Scientist: The target is an HNH domain-containing protein from Acidobacteriota: MPYKDAETQKAYLRAYDREYYKKNRERLLEKQKEKNKRYLEKVGAWLNELKKGLSCSRCSESHPATLQFHHRDPNEKEFSVSMFRRGKYSKERILAEIAKCEVICANCHAKEHWGYLYE

The starting nanobody, numbered sequentially, is: QVQLQESGGGLVQPGGSLRLSCIASGRTSSIVFMGWFRQVPGKERTFVSGIIEKDGSTYYVNSVKGRFTISRDRAKNTVYLQMNSLKPEDTAVYYCAALTSSSGSAYWGQGTQVTVSS

Folding the sequences together gives this model.
């Protein structure tokens, strides 16, 4: 019976096609996810090396772990400094944003924040 | 404390070339990055190109890759921007910027005008 065989085969092929495209899509998404992870790792390492040449603008502290970027004028901010490591921005865009920032250590930032809140 | 002086701007035809120079003076040993930004009237300054002093690595905005080349002469504390295949959209005031190890902010030059007229 041609239409019985044809309809059964057609249903099977449709189910097969759906599973094939689903698995291919999942594979491509996982591949992109790994590519993004490697890029963010590369940018993070690059930013760490850049920070080794910097020091606090307010004191002599220079250890990269303590140094923070803070926008001088919030109105010039294009994206937050928290996104330097997470946002998949180009190194060029990060450098442009750093140019809008002051470099200060965590201690000096905490003292400034205290003065803002309680003085 | 760093002072920056740009030069080399001017008027050129589309497809022409210019070479910008930025001479740094003062406490130049503290410079960790030098670069070029540009500004069209009524808009904010935007990044063009930069170089990191420690390893000499160079960076370019996509619209200038392949046309502009940044380089440096450490002996003269000078950074150059060779601008080839200029287009009308490259028309702007070009500013040199420097980030120093102890700076509270980037240092800026006064700017040099580049005009590309058809």

Colleague: All structures and binding outcomes here are computed predictions, not measurements.

Scientist: The first mutant combines Ser102→Thr and Ser105→Gly in the binder's CDR3. How does it fare?

Colleague: It ranks level with the start, which remains the running best. Position 102 grazes target Ser55, Cys56 and Ser57 either way. Glycine gives up the packing against target Arg72, and binder Val32 loses target Leu54, without evident cost.

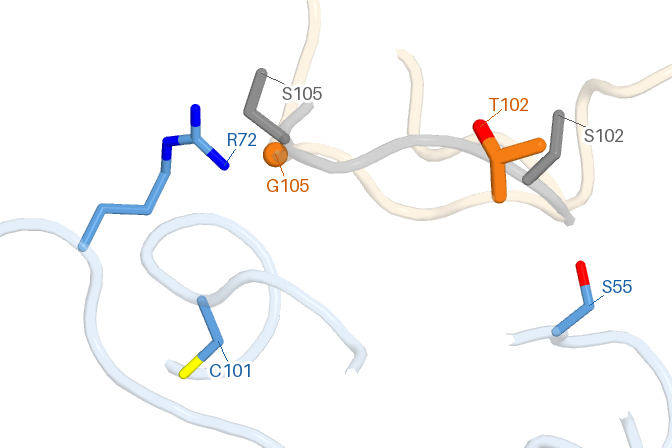
Ser102→Thr and Ser105→Gly near target Ser55, Arg72 and Cys101, with old side chains gray, new ones orange and target residues blue. Only one of the repeated predictions is pictured each time, with dashes for its possible hydrogen bonds; the text goes by what most predictions agree on, which may be fewer bonds.

Scientist: What about Phe33→Tyr in CDR1?

Colleague: The ranking holds steady. Both rings rest on target Leu95, and the added hydroxyl finds no partner here.

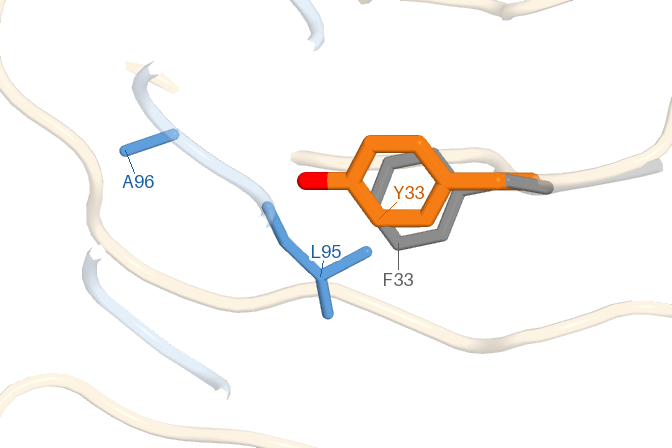
Phe33→Tyr beside target Leu95 and Ala96.

Scientist: And Tyr59→Phe in CDR2 with Thr100→Val in CDR3?

Colleague: That ranks worse, and its placement becomes uncertain. Tyr59 hydrogen-bonds to target Trp46 and lies against Trp46, Lys91, Glu92 and Leu95, while Thr100 only brushes target Leu54. Losing the tyrosine hydroxyl may matter, but the substitutions aren't separated.

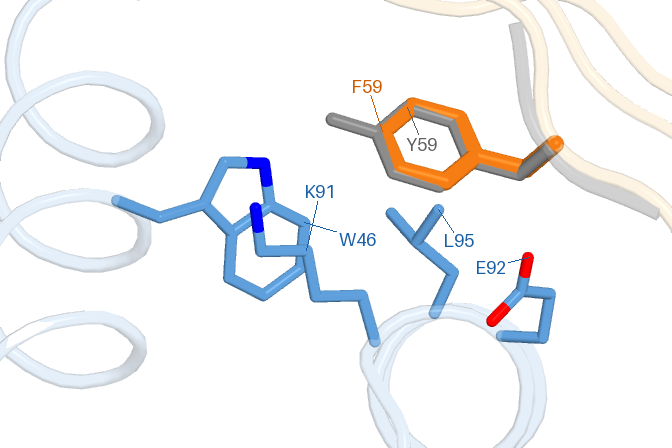
Tyr59→Phe among target Trp46, Lys91, Glu92 and Leu95.

Scientist: What does Val32→Ser do in CDR1?

Colleague: It ranks worse, with no reliable binding arrangement predicted. Valine sits against target Gly53 and Leu54, and a small polar serine probably covers that nonpolar patch poorly.

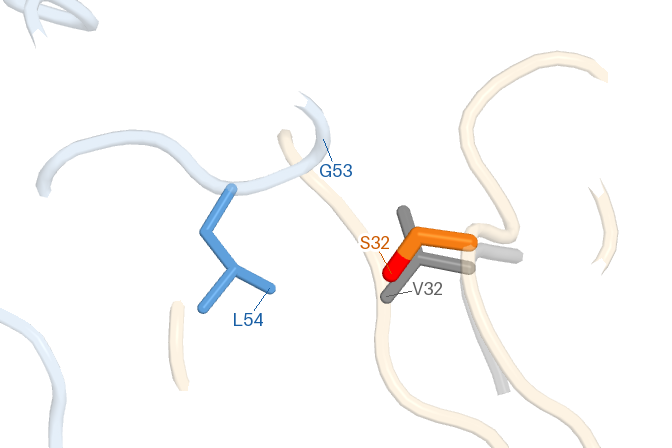
Val32→Ser next to target Gly53 and Leu54.

Scientist: How about Ser102→Thr alone?

Colleague: There is no real change in rank. Like serine, threonine only skims target Ser55 and Ser57, so its extra methyl seems to have little to do.

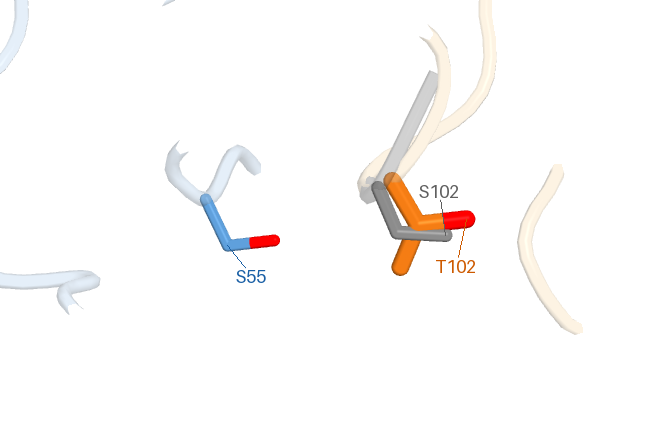
Ser102→Thr near target Ser55.

Scientist: And Ser105→Thr?

Colleague: It ties with the running best. Packing against target Arg72 becomes a hydrogen bond to it, perhaps worth little because water competes for such partners.

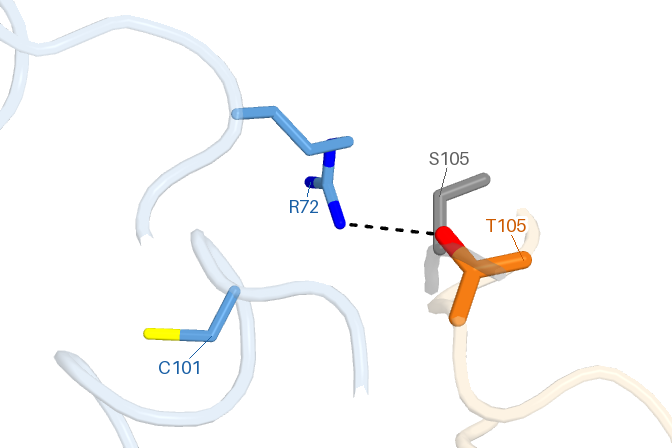
Ser105→Thr near target Arg72 and Cys101.

Scientist: Next is Ser101→Glu with Ser102→Asp, both in CDR3.

Colleague: This mutant ranks far worse and cannot be placed with confidence. Ser101 hydrogen-bonds to target Ser55, including backbone to backbone, while Ser102 is peripheral. Neighboring negative charges might disturb that close pairing.

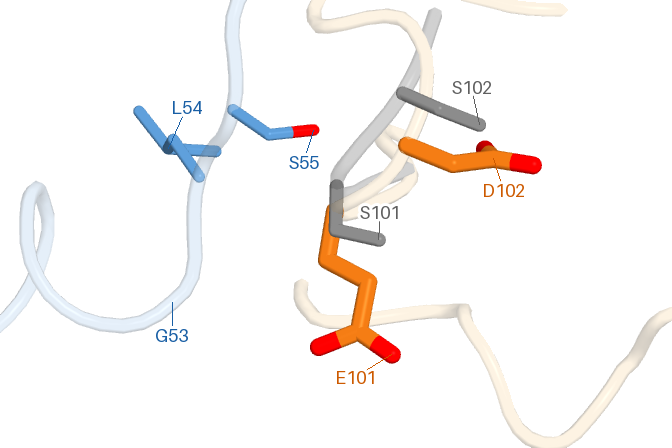
Ser101→Glu and Ser102→Asp by target Gly53, Leu54 and Ser55.

Scientist: What happens with Met34→Ser in CDR1?

Colleague: It ranks better and becomes the running best. Neither residue touches the target consistently, so contacts don't explain the gain. This position usually faces the nanobody's core and might influence how the loop sits.

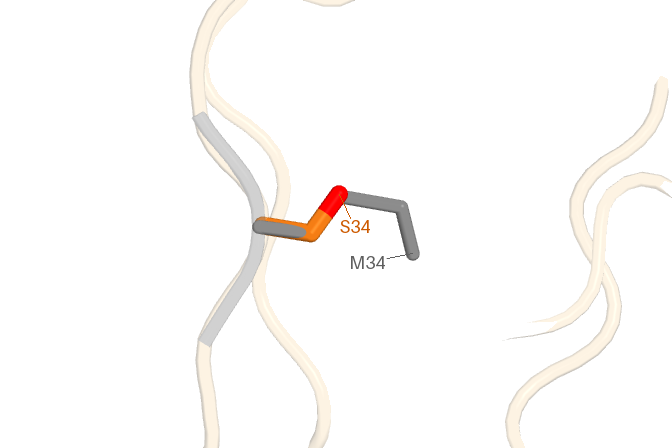
Met34→Ser, with no target residue close enough to draw.

Scientist: On that background, what about Ser29→Phe with Phe33→Tyr, both in CDR1?

Colleague: The pair ranks better, and both are carried forward. Position 29 has no stable target contact before or after. Tyr33 still rests on target Leu95 and now hydrogen-bonds to its backbone. Binder Ile52 gains packing with target Leu50, and binder Tyr59 with target Trp46. Since Phe33→Tyr alone was neutral earlier, its new bond may depend on Ser34 or Phe29, and neither substitution can take sole credit.

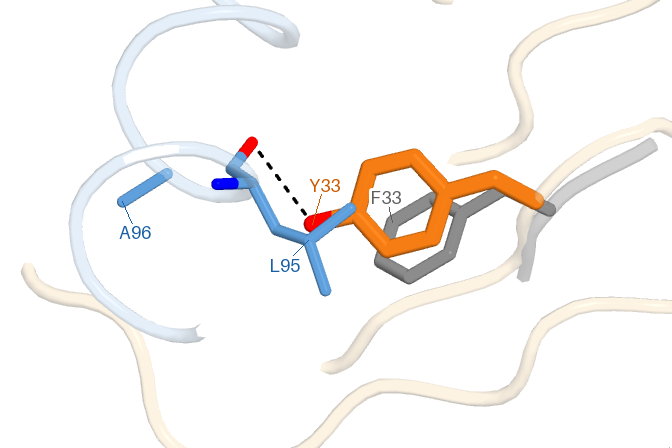
Phe33→Tyr alongside target Leu95 and Ala96.

Scientist: How does Ser102→Asp do by itself?

Colleague: It ranks about the same, grazing target Ser55 just as serine does. That casts suspicion on Glu101 in the earlier acidic pair, although the background differs.

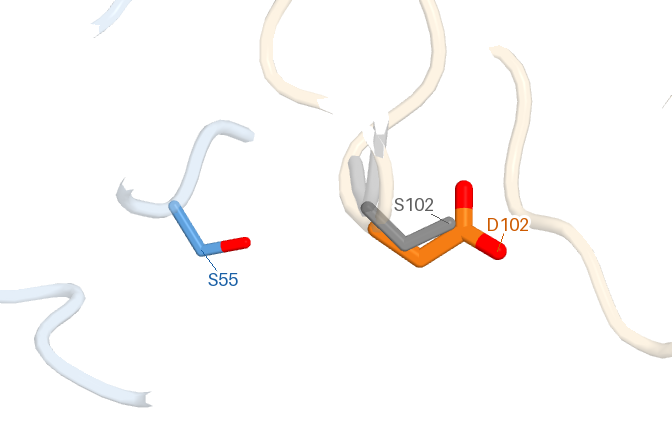
Ser102→Asp near target Ser55.

Scientist: And Tyr33→Trp with Ser101→Arg?

Colleague: Worse than the running best. Tryptophan stays against target Leu95 but loses the bond to its backbone. Arginine keeps the bonds to target Ser55, adds others to the backbone of Lys52 and Gly53, and leans on Gly53 and Leu54. Meanwhile, binder Ile52 and Tyr59 lose their recently gained packing. The bulkier residues may shift the fit, so added contacts need not mean improvement.

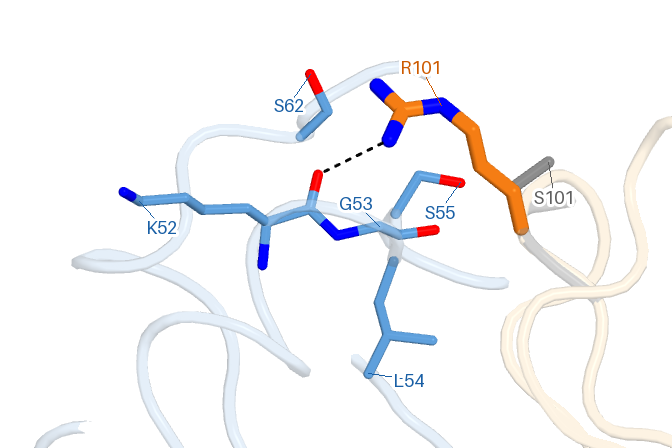
Ser101→Arg with target Lys52, Gly53, Leu54, Ser55 and Ser62.

Scientist: What about Tyr59→Asn?

Colleague: The rank is far worse, and the modelled complex is unreliable. Asparagine can hydrogen-bond, but it probably lacks the reach and broad face that tyrosine offers target Trp46, Lys91, Glu92 and Leu95.

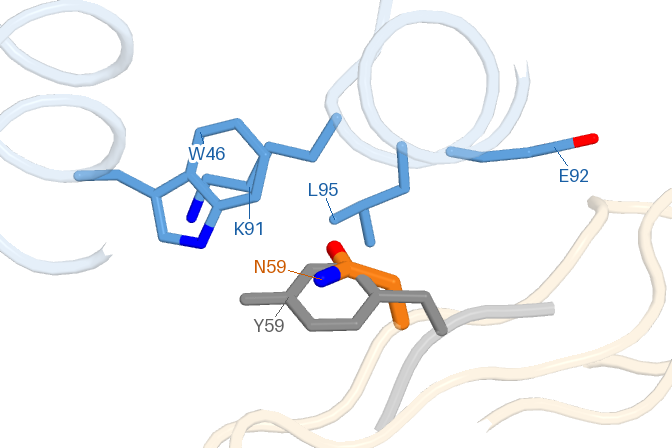
Tyr59→Asn amid target Trp46, Lys91, Glu92 and Leu95.

Scientist: Then Tyr59→His with Ser102→Asn?

Colleague: Together they rank worse. Histidine retains contact with target Lys91, Glu92 and Leu95 and hydrogen-bonds to Glu92, but loses Trp46 entirely. Asn102 merely brushes target Ser55 and Cys56. Given the tolerance seen at 102, the shorter ring at 59 is the likelier cause.

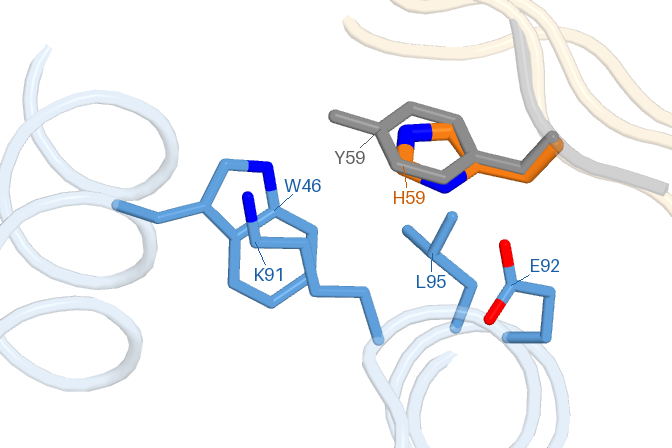
Tyr59→His facing target Trp46, Lys91, Glu92 and Leu95.

Scientist: How do Thr100→Leu and Ser101→Leu compare?

Colleague: That mutant ranks far worse. Position 100 loses its faint touch on target Leu54. Leu101 keeps the bonds to target Ser55 and adds packing against Gly53 and Leu54, but binder Ile52 loses target Leu50. As with arginine, bulk at 101 may displace the binder, though Leu100 could also contribute.

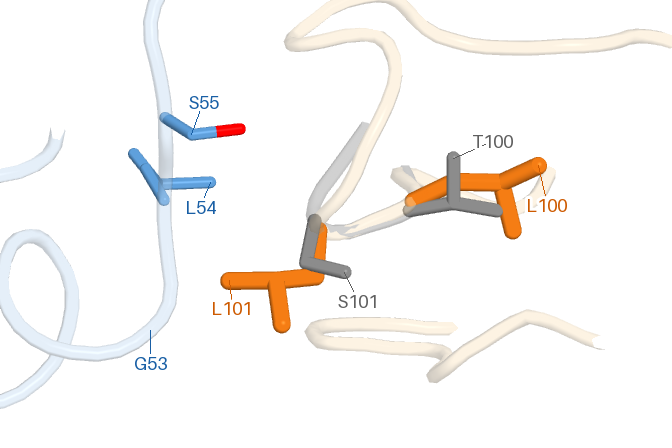
Ser101→Leu and Thr100→Leu beside target Gly53, Leu54 and Ser55.

Scientist: What about Tyr33→Phe with Lys54→Glu in CDR2?

Colleague: It comes out worse. Phenylalanine keeps the packing on target Leu95 but cannot bond to its backbone. Binder Lys54 forms a salt bridge with target Glu49, whereas glutamate puts like charges together. Either change could account for the drop.

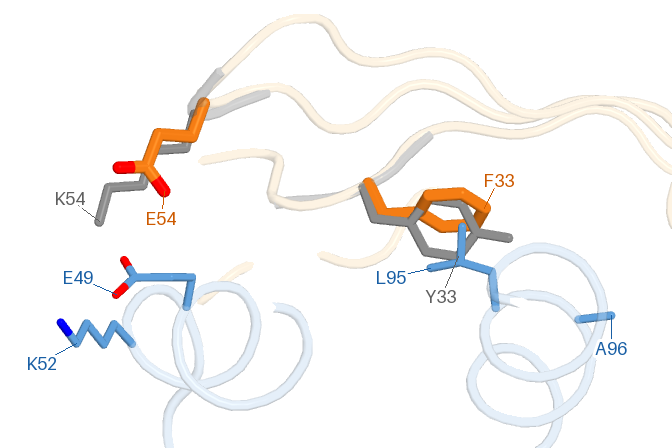
Tyr33→Phe and Lys54→Glu with target Glu49, Lys52, Leu95 and Ala96.

Scientist: And Leu99→Asp with Ser102→Asp in CDR3?

Colleague: They rank far worse, leaving the binder's position in doubt. Leu99 lies against target Leu54, while Ser102 just skims target Ser55. Since Asp102 alone was neutral on this background, the likely cause is trading a hydrophobic contact for a charge that is costly to bury.

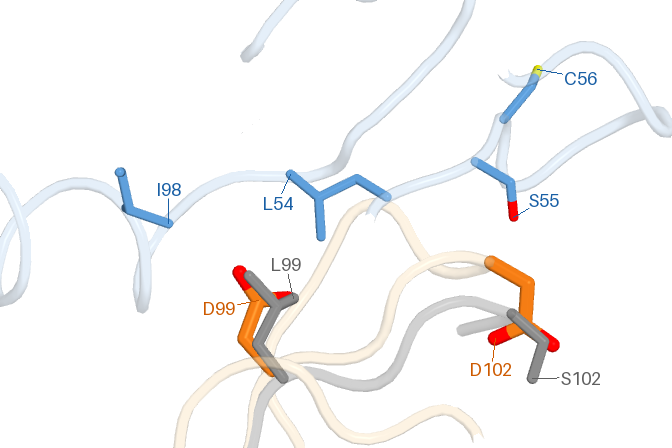
Leu99→Asp and Ser102→Asp laid onto the earlier design's pose, near target Leu54, Ser55, Cys56 and Ile98.

Scientist: What do Thr100→Ile and Ser105→Arg do?

Colleague: This mutant ranks better and becomes the running best. Isoleucine grazes target Leu54 as threonine did. Ser105 only brushed target Arg72, Cys101 and Glu102, whereas arginine lies against Glu102, though near the like-charged Arg72. Binder Ser101 swaps a bond to target Ser55 for one to the Gly53 backbone, keeping its backbone pairing with Ser55. Arginine may suit the acidic Glu102, but neither substitution is isolated.

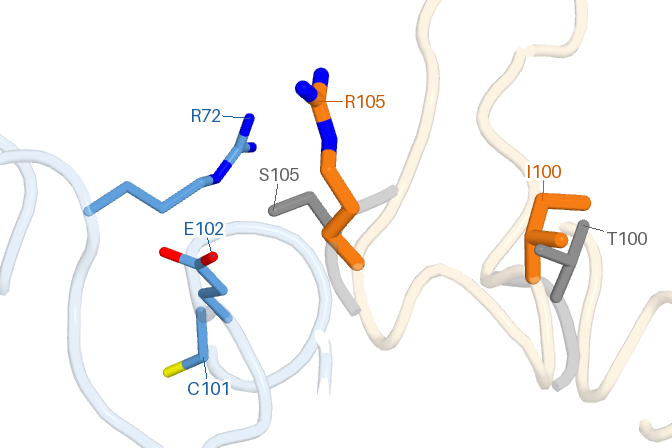
Ser105→Arg and Thr100→Ile, with target Arg72, Cys101 and Glu102.

Scientist: Which design is best overall?

Colleague: That last one, carrying Ser29→Phe, Phe33→Tyr, Met34→Ser, Thr100→Ile and Ser105→Arg. It ranks far better than the start, with a confidently predicted interface.

Its sequence is: QVQLQESGGGLVQPGGSLRLSCIASGRTFSIVYSGWFRQVPGKERTFVSGIIEKDGSTYYVNSVKGRFTISRDRAKNTVYLQMNSLKPEDTAVYYCAALISSSGRAYWGQGTQVTVSS

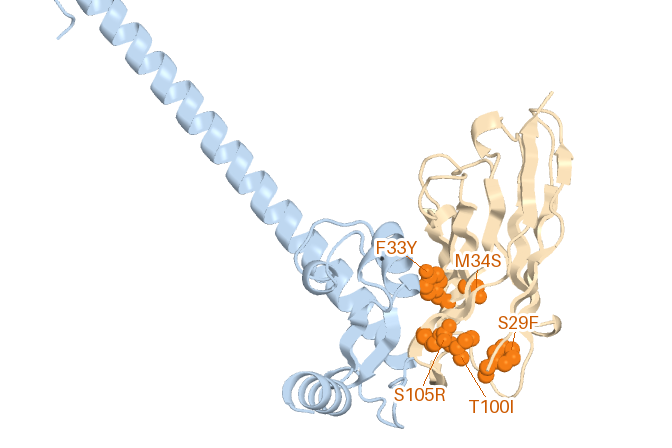
The whole final complex, with the target pale blue, the binder pale orange and side chains that differ from the start as orange spheres.

Scientist: So what does this target want from a binder?

Colleague: The predictions favor nonpolar cover for its helices and the adjoining loop. Binder Val32 and Leu99 meet target Leu54, and binder Ile52 meets target Trp46 and Leu50. Framework Phe37, Phe47 and Trp108, never varied here, cover the patch around target Ala96 and Ala99.

Among the polar contacts, they favor tyrosine at binder 59 to reach target Trp46, tyrosine at 33 for target Leu95, and lysine at 54 opposite target Glu49. A small serine at 101 suits the backbone pairing with target Ser55, and binder Gly104 pairs similarly with target Val103. Ser34 helps without steady contact, while Phe29, Ile100 and Arg105 are supported only in combinations. Position 102 is permissive.

The predictions argue against polar replacements at binder 32 or 99 and shorter side chains at 59. More tentatively, since those substitutions came in pairs, they also disfavor bulk or acid at 101 and a negative charge facing target Glu49.